# Designing a minibinder against a DNA-binding phage protein

Target, a DNA-binding phage protein from Pseudomonadota (possibly one domain of it): MALTRDFKETVKARAERDPEFRVALLEEALDAFLNADLNTGKVLLRDYVNATVGFEQLGAQLQKSPKSLMRMLGERGNPRADNLFAVVAHLKAHEGVSFSVRRSGRP

Starting binder: DEELLTKLKQELRYLKVFVRMDIKKFRKELKRVKSKKIRRKIRRKMRRLKRKAKDLIKIVVEDFKKKLGKKYHKIIDKYGKEFLKKVDKI

Predicted starting complex, target first:
């Protein structure tokens, strides 16, 4: 399968049917943020939202406009920390998971 | 081009997630299966998956090197090598 041709469709399809895969996507977004890669983290988080609850449902749950959330995670968005982590905390709770930070060994 | 570099990193991360989740499923299957012959087939599938993933990483790296100028080739190769190591550790 060519990764570059239908990659987003393949990710979306898998995320819709595989809860462990969805959680792994959320973990990748968090890892990108922790590595100070805001742009990659935003793209991963946006793709996660589009593959799961969608921005309309997310907006209703967070009492924010869906358009505002889309802009925040968009290419030019620079989310404030409270807004970004409110989204992350909500999605974590929606998946029913806990994340723990552990220091890994040397790479 | 920062947008393309972000897309490269996104694709590599997605590829890693696919491999990690499929390997996890194979490992669960290995816990349930008693037949030595079937277990060998599962382990062969796991090795083949990792090999295909590494080949795809190399293809992705070359594709993005064609899209981005030479000043980005070092960082693209660095990301490629990093993700090849990550796949090996899965």
């Amino acid at each position: 399968m060519a990764l570059t041709r239908d990659f987003k469709e393949t990710v979306k399809a898998r995320a819709e049917r595989d809860p462990e895969f969805r959680v792994a996507l959320l973990e990748e977004a968090l890892d990108a943020f922790l590595n100070a890669d805001l742009n990659t983290g935003k793209v991963l988080l946006r793709d996660y939202v589009n593959a799961t609850v969608g921005f309309e449902q997310l907006g209703a749950q967070l009492q924010k406009s869906p358009k505002s959330l889309m802009r925040m995670l968009g290419e030019r968005g620079n989310p404030r920390a409270d807004n970004l982590f409110a989204v992350v905390a909500h999605l974590k709770a929606h998946e029913g998971v806990s994340f723990s930070v552990r220091r890994s060994g040397r790479p | 081009d920062e947008e393309l570099l972000t897309k490269l990193k996104q694709e590599l991360r997605y590829l890693k997630v696919f491999v990690r989740m499929d390997i996890k499923k194979f490992r669960k299957e290995l816990k349930r299966v008693k037949s030595k012959k079937i277990r060998r087939k599962i382990r062969r599938k796991m090795r083949r998956l990792k090999r295909k993933a590494k080949d795809l990483i190399k293809i992705v790296v070359e594709d993005f090197k064609k899209k981005l100028g030479k000043k980005y080739h070092k960082i693209i190769d660095k990301y490629g090598k990093e993700f090849l190591k990550k796949v090996d550790k899965i």

All structures and binding effects here are computed, not measured, and may be mistaken.

## The binder's first helix

What does T6S+M21W do to the starting binder? Its T6 rests against the target's N39 and T40, and its M21 against E20, F21 and A24.

Result: The variant ranks far worse, and the model cannot place it reliably. Tryptophan may be too bulky here, but there are no dependable contacts to judge by.

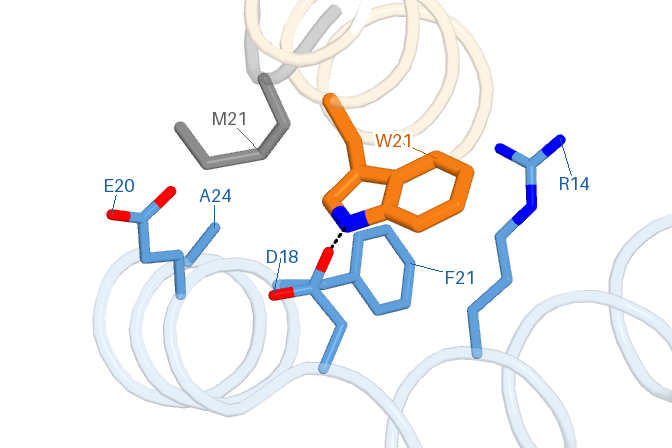
M21W near target E20, F21 and A24, with the old side chain gray, the new one orange and target residues blue. Only one of the repeated predictions is pictured each time, with dashes for its possible hydrogen bonds; some don't hold up in repeat predictions, and the text doesn't count them.

How does Y14L+F18W+R43K compare with the start? Binder Y14 touches target F7, V11, L25 and L44 and hydrogen-bonds to D47. Binder F18 meets target F7, T10, V11, R14 and F21, while R43 has no lasting partner.

Result: It ranks better and becomes the best design so far. L14 keeps only target L44, W18 covers T10, V11, R14 and F21, and K43 stays unengaged. A smaller residue beside a broader ring may suit this largely hydrophobic patch.

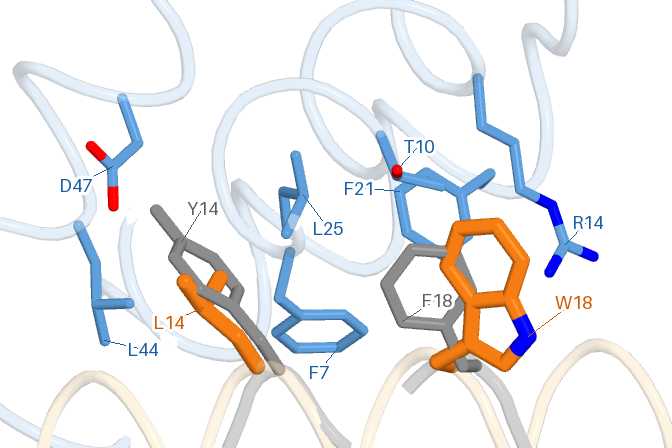
F18W and Y14L near target F7, R14, F21 and L44.

What follows from Q10Y+L14K? Binder Q10 hydrogen-bonds to target K8 and D47 and touches V43; binder L14 leans on target L44.

Result: By the model, binding is less likely. Y10 touches target V43 and L44 and still bonds to D47, but K14 only grazes V11 and D47. Lost packing at position 14 may be the cost.

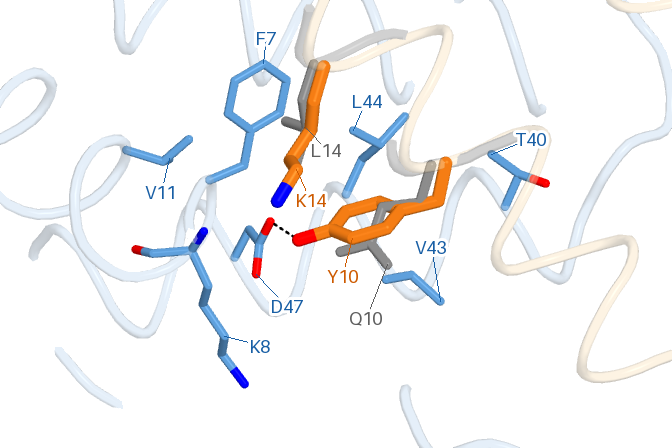
Q10Y and L14K near target V11, V43, L44 and D47.

And K7E+K9Y+D63V? In the binder, K7 has no regular contact, K9 forms a salt bridge with target D37, and D63 brushes target M1.

Result: This ranks far worse. E7 skims target K8 and V63 settles against M1, but Y9 finds no partner, and binder R13 leaves target A32 and L44. Losing the charge pair with D37 plausibly contributes.

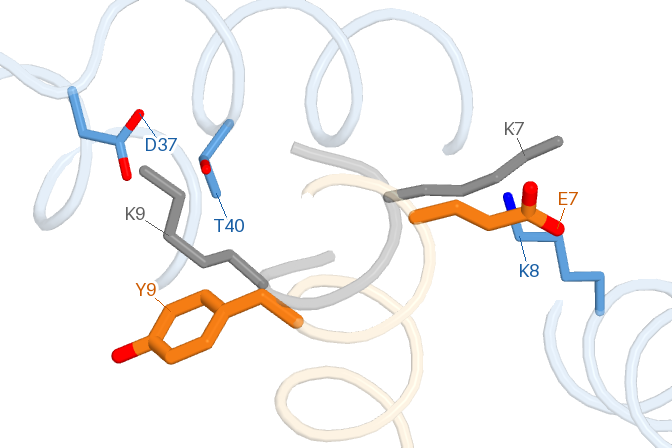
K9Y and K7E near target K8, D37 and T40.

Does K9R+K16R+K28R matter? These binder lysines pair with target D37, E28 and E20, respectively.

Result: The ranking is about the same, so the lysines stay. Arginine preserves each salt bridge, and R9 adds a hydrogen bond to target T40. Either positive side chain seems to serve.

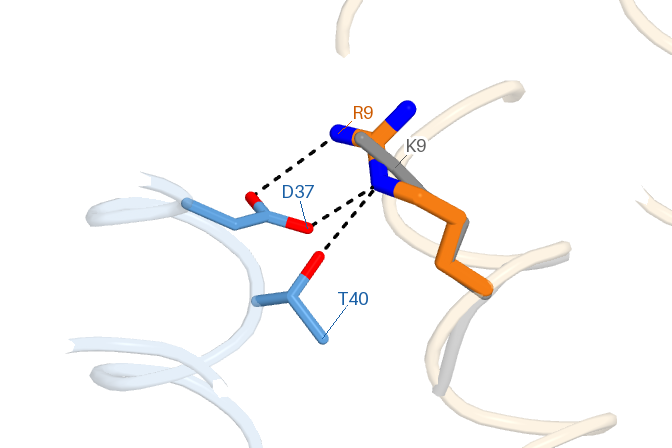
K9R beside target D37 and T40.

What about R13L+W18V+D63Q? Binder R13 bridges to target E28 and D31 and lies against A32 and L44. Binder W18 covers target T10, V11, R14 and F21, and D63 grazes M1.

Result: The variant is less likely to bind, by the model. L13 has only faint contacts, V18 reaches just target F7 and F21, and Q63 brushes M1 and L3. Lost salt bridges and reduced coverage could both matter.

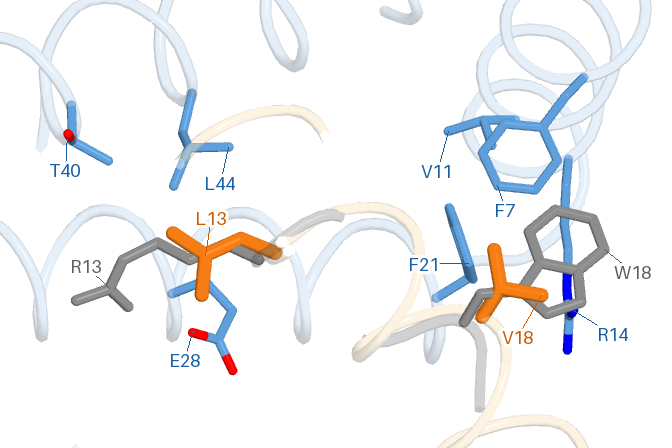
W18V and R13L near target F7, F21, E28 and L44.

How does E3Y+Q10E+K24R fare? Binder E3 sits by the similarly charged target E75, Q10 bonds to target K8 and D47, and K24 pairs with target E20.

Result: It ranks about level and is not kept. Y3 rests on target E75, E10 pairs with K8 but nears the negative D47, and R24 hardly reaches E20. Gains and losses may cancel.

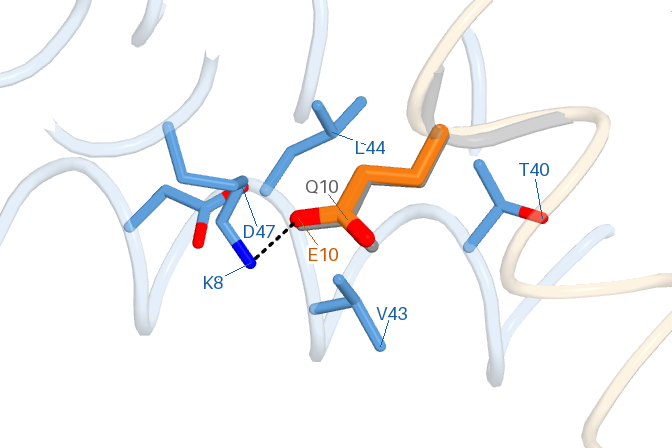
Q10E near target K8, V43 and D47.

## Around the target's F21, F7 and L44

What happens with V17A+M21V? Both binder residues touch target F21 and A24, and V17 also meets E28.

Result: Binding is more likely, by the model, and both changes carry forward. A17 makes only light contact, while V21 lies against target R14, E20 and F21. Binder E11 gains a salt bridge with target K8. Shorter side chains may let the helix seat more comfortably.

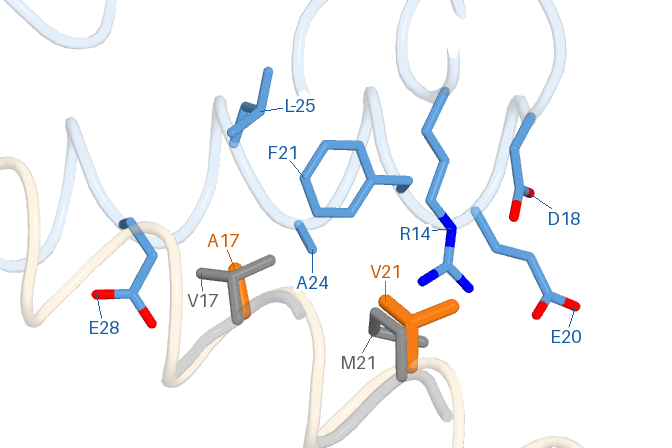
M21V and V17A near target R14, E20, F21 and A24.

What does K9Y+E11L+L15V do? Binder K9 pairs with target D37, E11 touches target L3 and pairs with K8, and L15 grazes target F7.

Result: It ranks worse than the best design so far. L11 meets target T4 and V15 contacts F7, but Y9 merely skims D37 and T40. Both salt bridges disappear, which may outweigh the new packing.

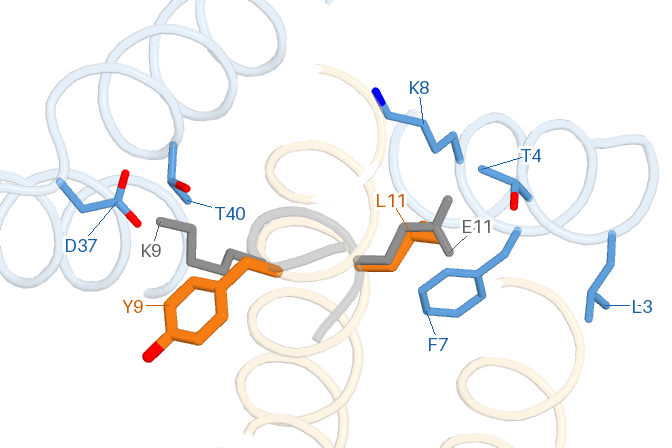
E11L and K9Y near target T4, K8 and D37.

How about L14E+R20V+K25D? Binder L14 touches target V11 and L44, and R20 bridges to target E27 and E28. Binder K25 pairs with target D18 but lies near the positive R14.

Result: There is little difference in rank, and nothing is adopted. V20 and D25 lose contact, while E14 lies against target F7, V11, L25 and L44, close to the negative D47. The contacts do not explain why these charge changes cost so little.

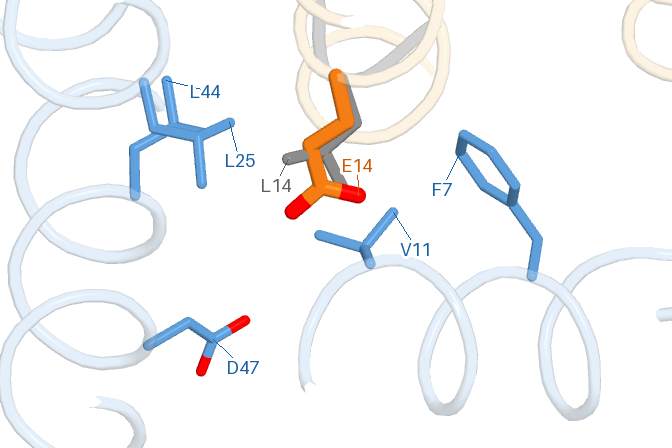
L14E among target F7, V11, L25, L44 and D47.

Does L15V+V60Y shift the ranking? Binder L15 brushes target F7, and binder V60 rests on target L3.

Result: It stays about the same, so neither change is retained. V15 sits more firmly on target F7, which Y60 only grazes. The variant seems to trade one small hydrophobic contact for another.

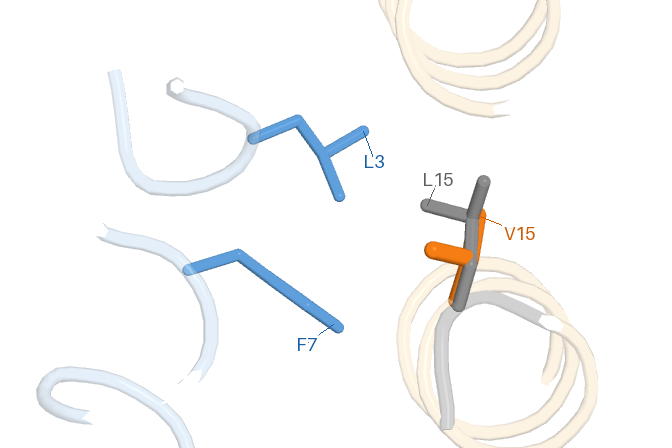
L15V beside target L3 and F7.

## The target's D37 and D47 and their neighbors

What comes of K9R+Q10H+K24M? Binder K9 pairs with target D37, Q10 touches target V43 and hydrogen-bonds to D47, and K24 now lacks a regular partner.

Result: The variant ranks better and is the new best design so far. R9 both pairs with and lies against target D37, H10 keeps the D47 bond and adds L44, and M24 touches E20. Adding packing while preserving polar bonds probably helps, though K9R brought no gain in an earlier combination.

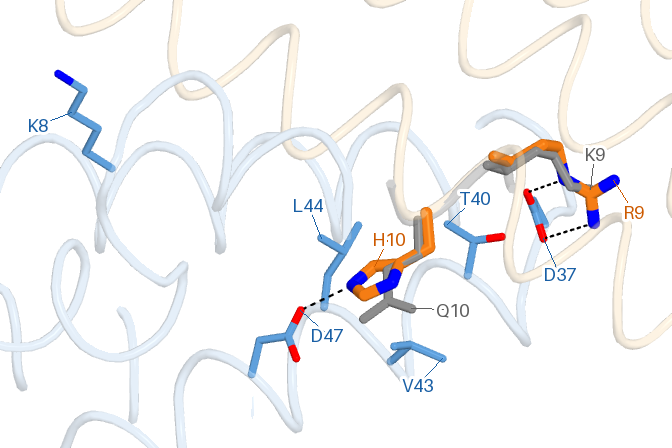
Q10H and K9R near target D37, V43, L44 and D47.

What is the effect of H10L+W18Y+V21I? Binder H10 touches target V43 and L44 and bonds to D47. Binder W18 spreads across target L3, F7, E9, T10, V11, R14 and F21, while V21 meets target E20 and F21.

Result: By the model, binding is far less likely. The binder shifts: L10 moves toward target N39 and T40, Y18 takes over the D47 bond, and I21 reaches L25 and E28. Together, the changes appear to disturb the helix's alignment.

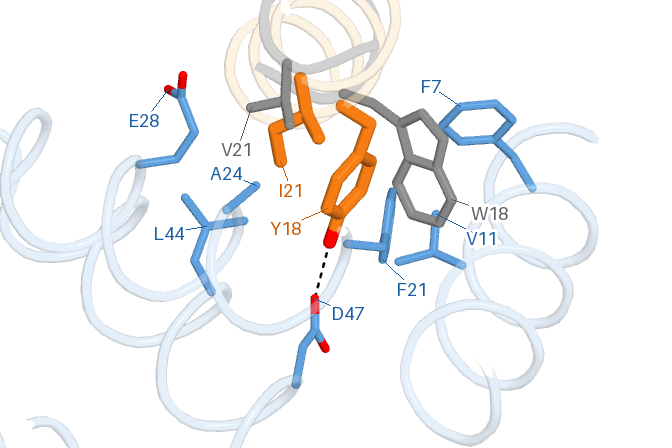
W18Y and V21I near target F7, F21 and D47, with the old binder laid onto the new pose.

And H10Q+L14F? Binder H10 contacts target V43, L44 and D47; binder L14 contacts target M1, V11 and L44.

Result: This one ranks worse. Q10 keeps the bond to target D47 but loses L44, and F14 meets V11, L25 and L44. Binder W18 loses target F7 and V11, suggesting that the new ring crowds it.

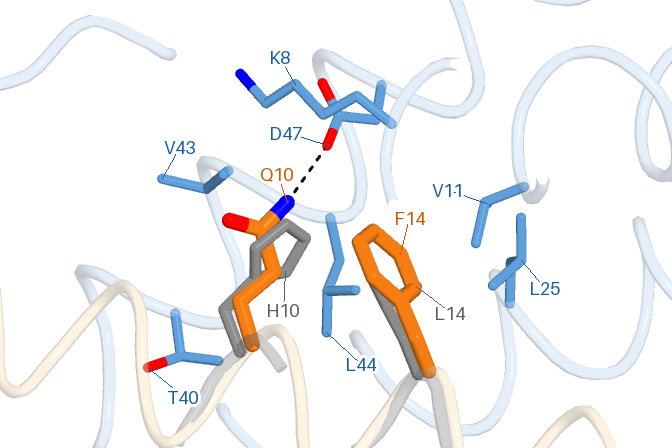
L14F and H10Q near target V11, L25, L44 and D47.

## Charged contacts across the interface

How does E11K+R13K compare? Binder E11 touches target M1. Binder R13 bridges to target E28 and D31, bonds to the E28 backbone, and lies against A32 and L44.

Result: The two designs rank about equally, and the earlier one stays. K11 skims target L3, and K13 preserves both salt bridges. Positive charge at 13 seems to matter more than exact shape.

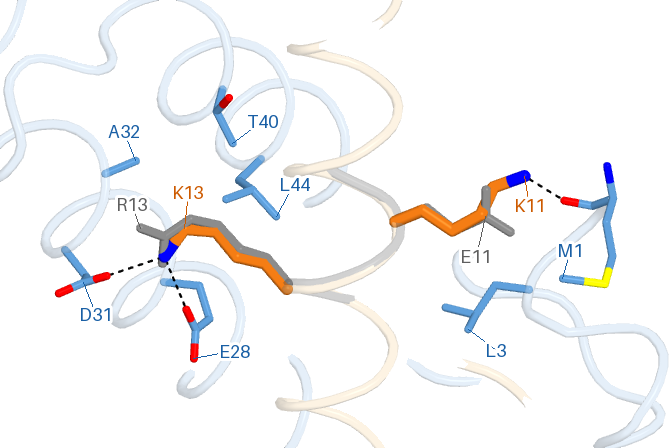
R13K and E11K near target M1, L3, E28 and D31.

What does E3R+E11K+K52A bring? Binder E3 lies against the negative target E75, and E11 against target M1. Binder K52 touches target D6 and F7 and bonds to the D6 backbone.

Result: Binding is about as likely, by the model, and the variant is set aside. R3 gains a salt bridge with target E75, while K11 and A52 lose contact. These effects may be small or may offset each other.

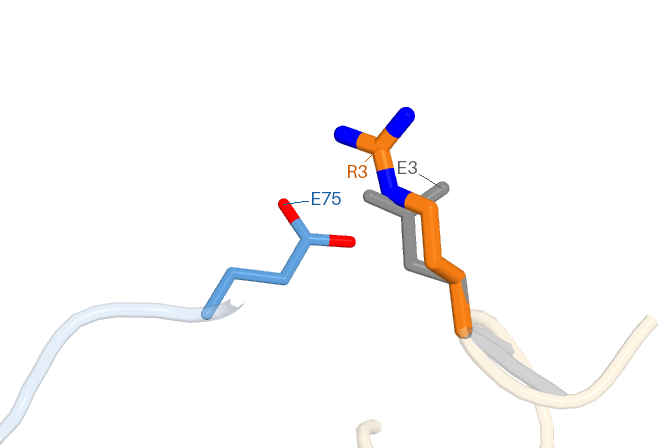
E3R beside target E75.

Does K16H+K52E+Y72S make a difference? Binder K16 pairs with target E28, K52 contacts target D6 and F7, and Y72 has no consistent partner.

Result: The rank barely moves, so these changes are dropped. H16 touches and hydrogen-bonds to target E28, perhaps standing in for the salt bridge. Neither E52 nor S72 engages the target, suggesting again that K52 is dispensable.

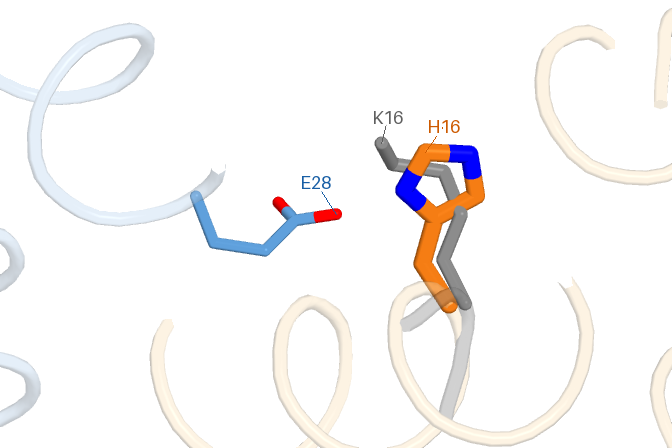
K16H beside target E28.

What happens with R9V+L14Y+L49P? Binder R9 pairs with target D37, L14 touches target M1, V11 and L44, and L49 rests on target F7.

Result: It ranks worse and is not kept. V9 contacts target T40 but loses D37, and P49 leaves F7 and may distort its helix. Y14 reaches target F7 and L25 and bonds to D47, while binder W18 loses F7, possibly through crowding.

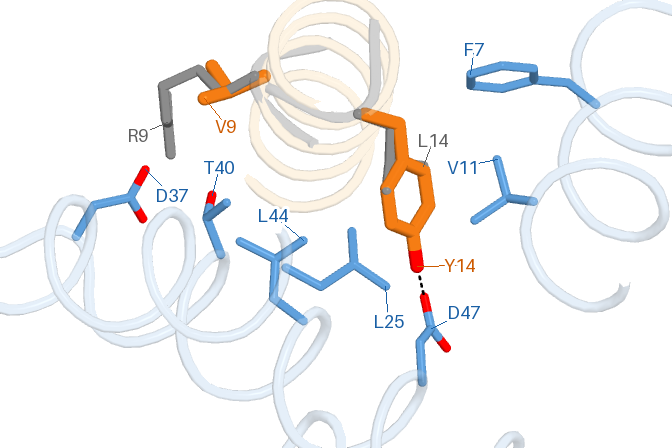
L14Y and R9V near target F7, D37, L44 and D47.

## What this target wants

The best design overall carries K9R+Q10H+Y14L+V17A+F18W+M21V+K24M+R43K. It ranks far better than the start, with a confidently predicted interface.

Final binder: DEELLTKLRHELRLLKAWVRVDIMKFRKELKRVKSKKIRRKIKRKMRRLKRKAKDLIKIVVEDFKKKLGKKYHKIIDKYGKEFLKKVDKI

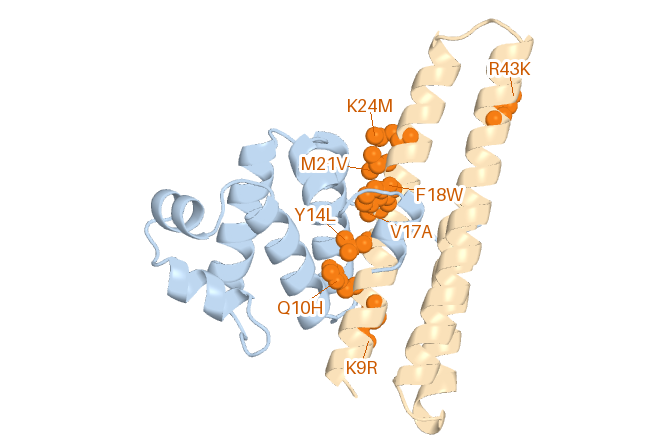
The final complex, with the target pale blue, the binder pale orange and side chains that differ from the start as orange spheres.

Because changes came in groups, preferences at single positions are inferences. The binder's first helix carries most of the interface. There, the predictions favor tryptophan at 18 over the target's F7, V11, R14 and F21, leucine at 14 against target L44, and compact residues at 17 and 21. At binder position 10, they favor histidine, which combines packing with a hydrogen bond to target D47.

They also favor lysine or arginine at binder position 9, facing target D37, and at 13, facing target E28 and D31. Binder positions 3, 16, 20, 25 and 52 appear more forgiving.

The predictions argue against removing the charge at 9 or 13, replacing W18 with valine or tyrosine, enlarging V21, or putting lysine at 14 or an aromatic ring there beside W18.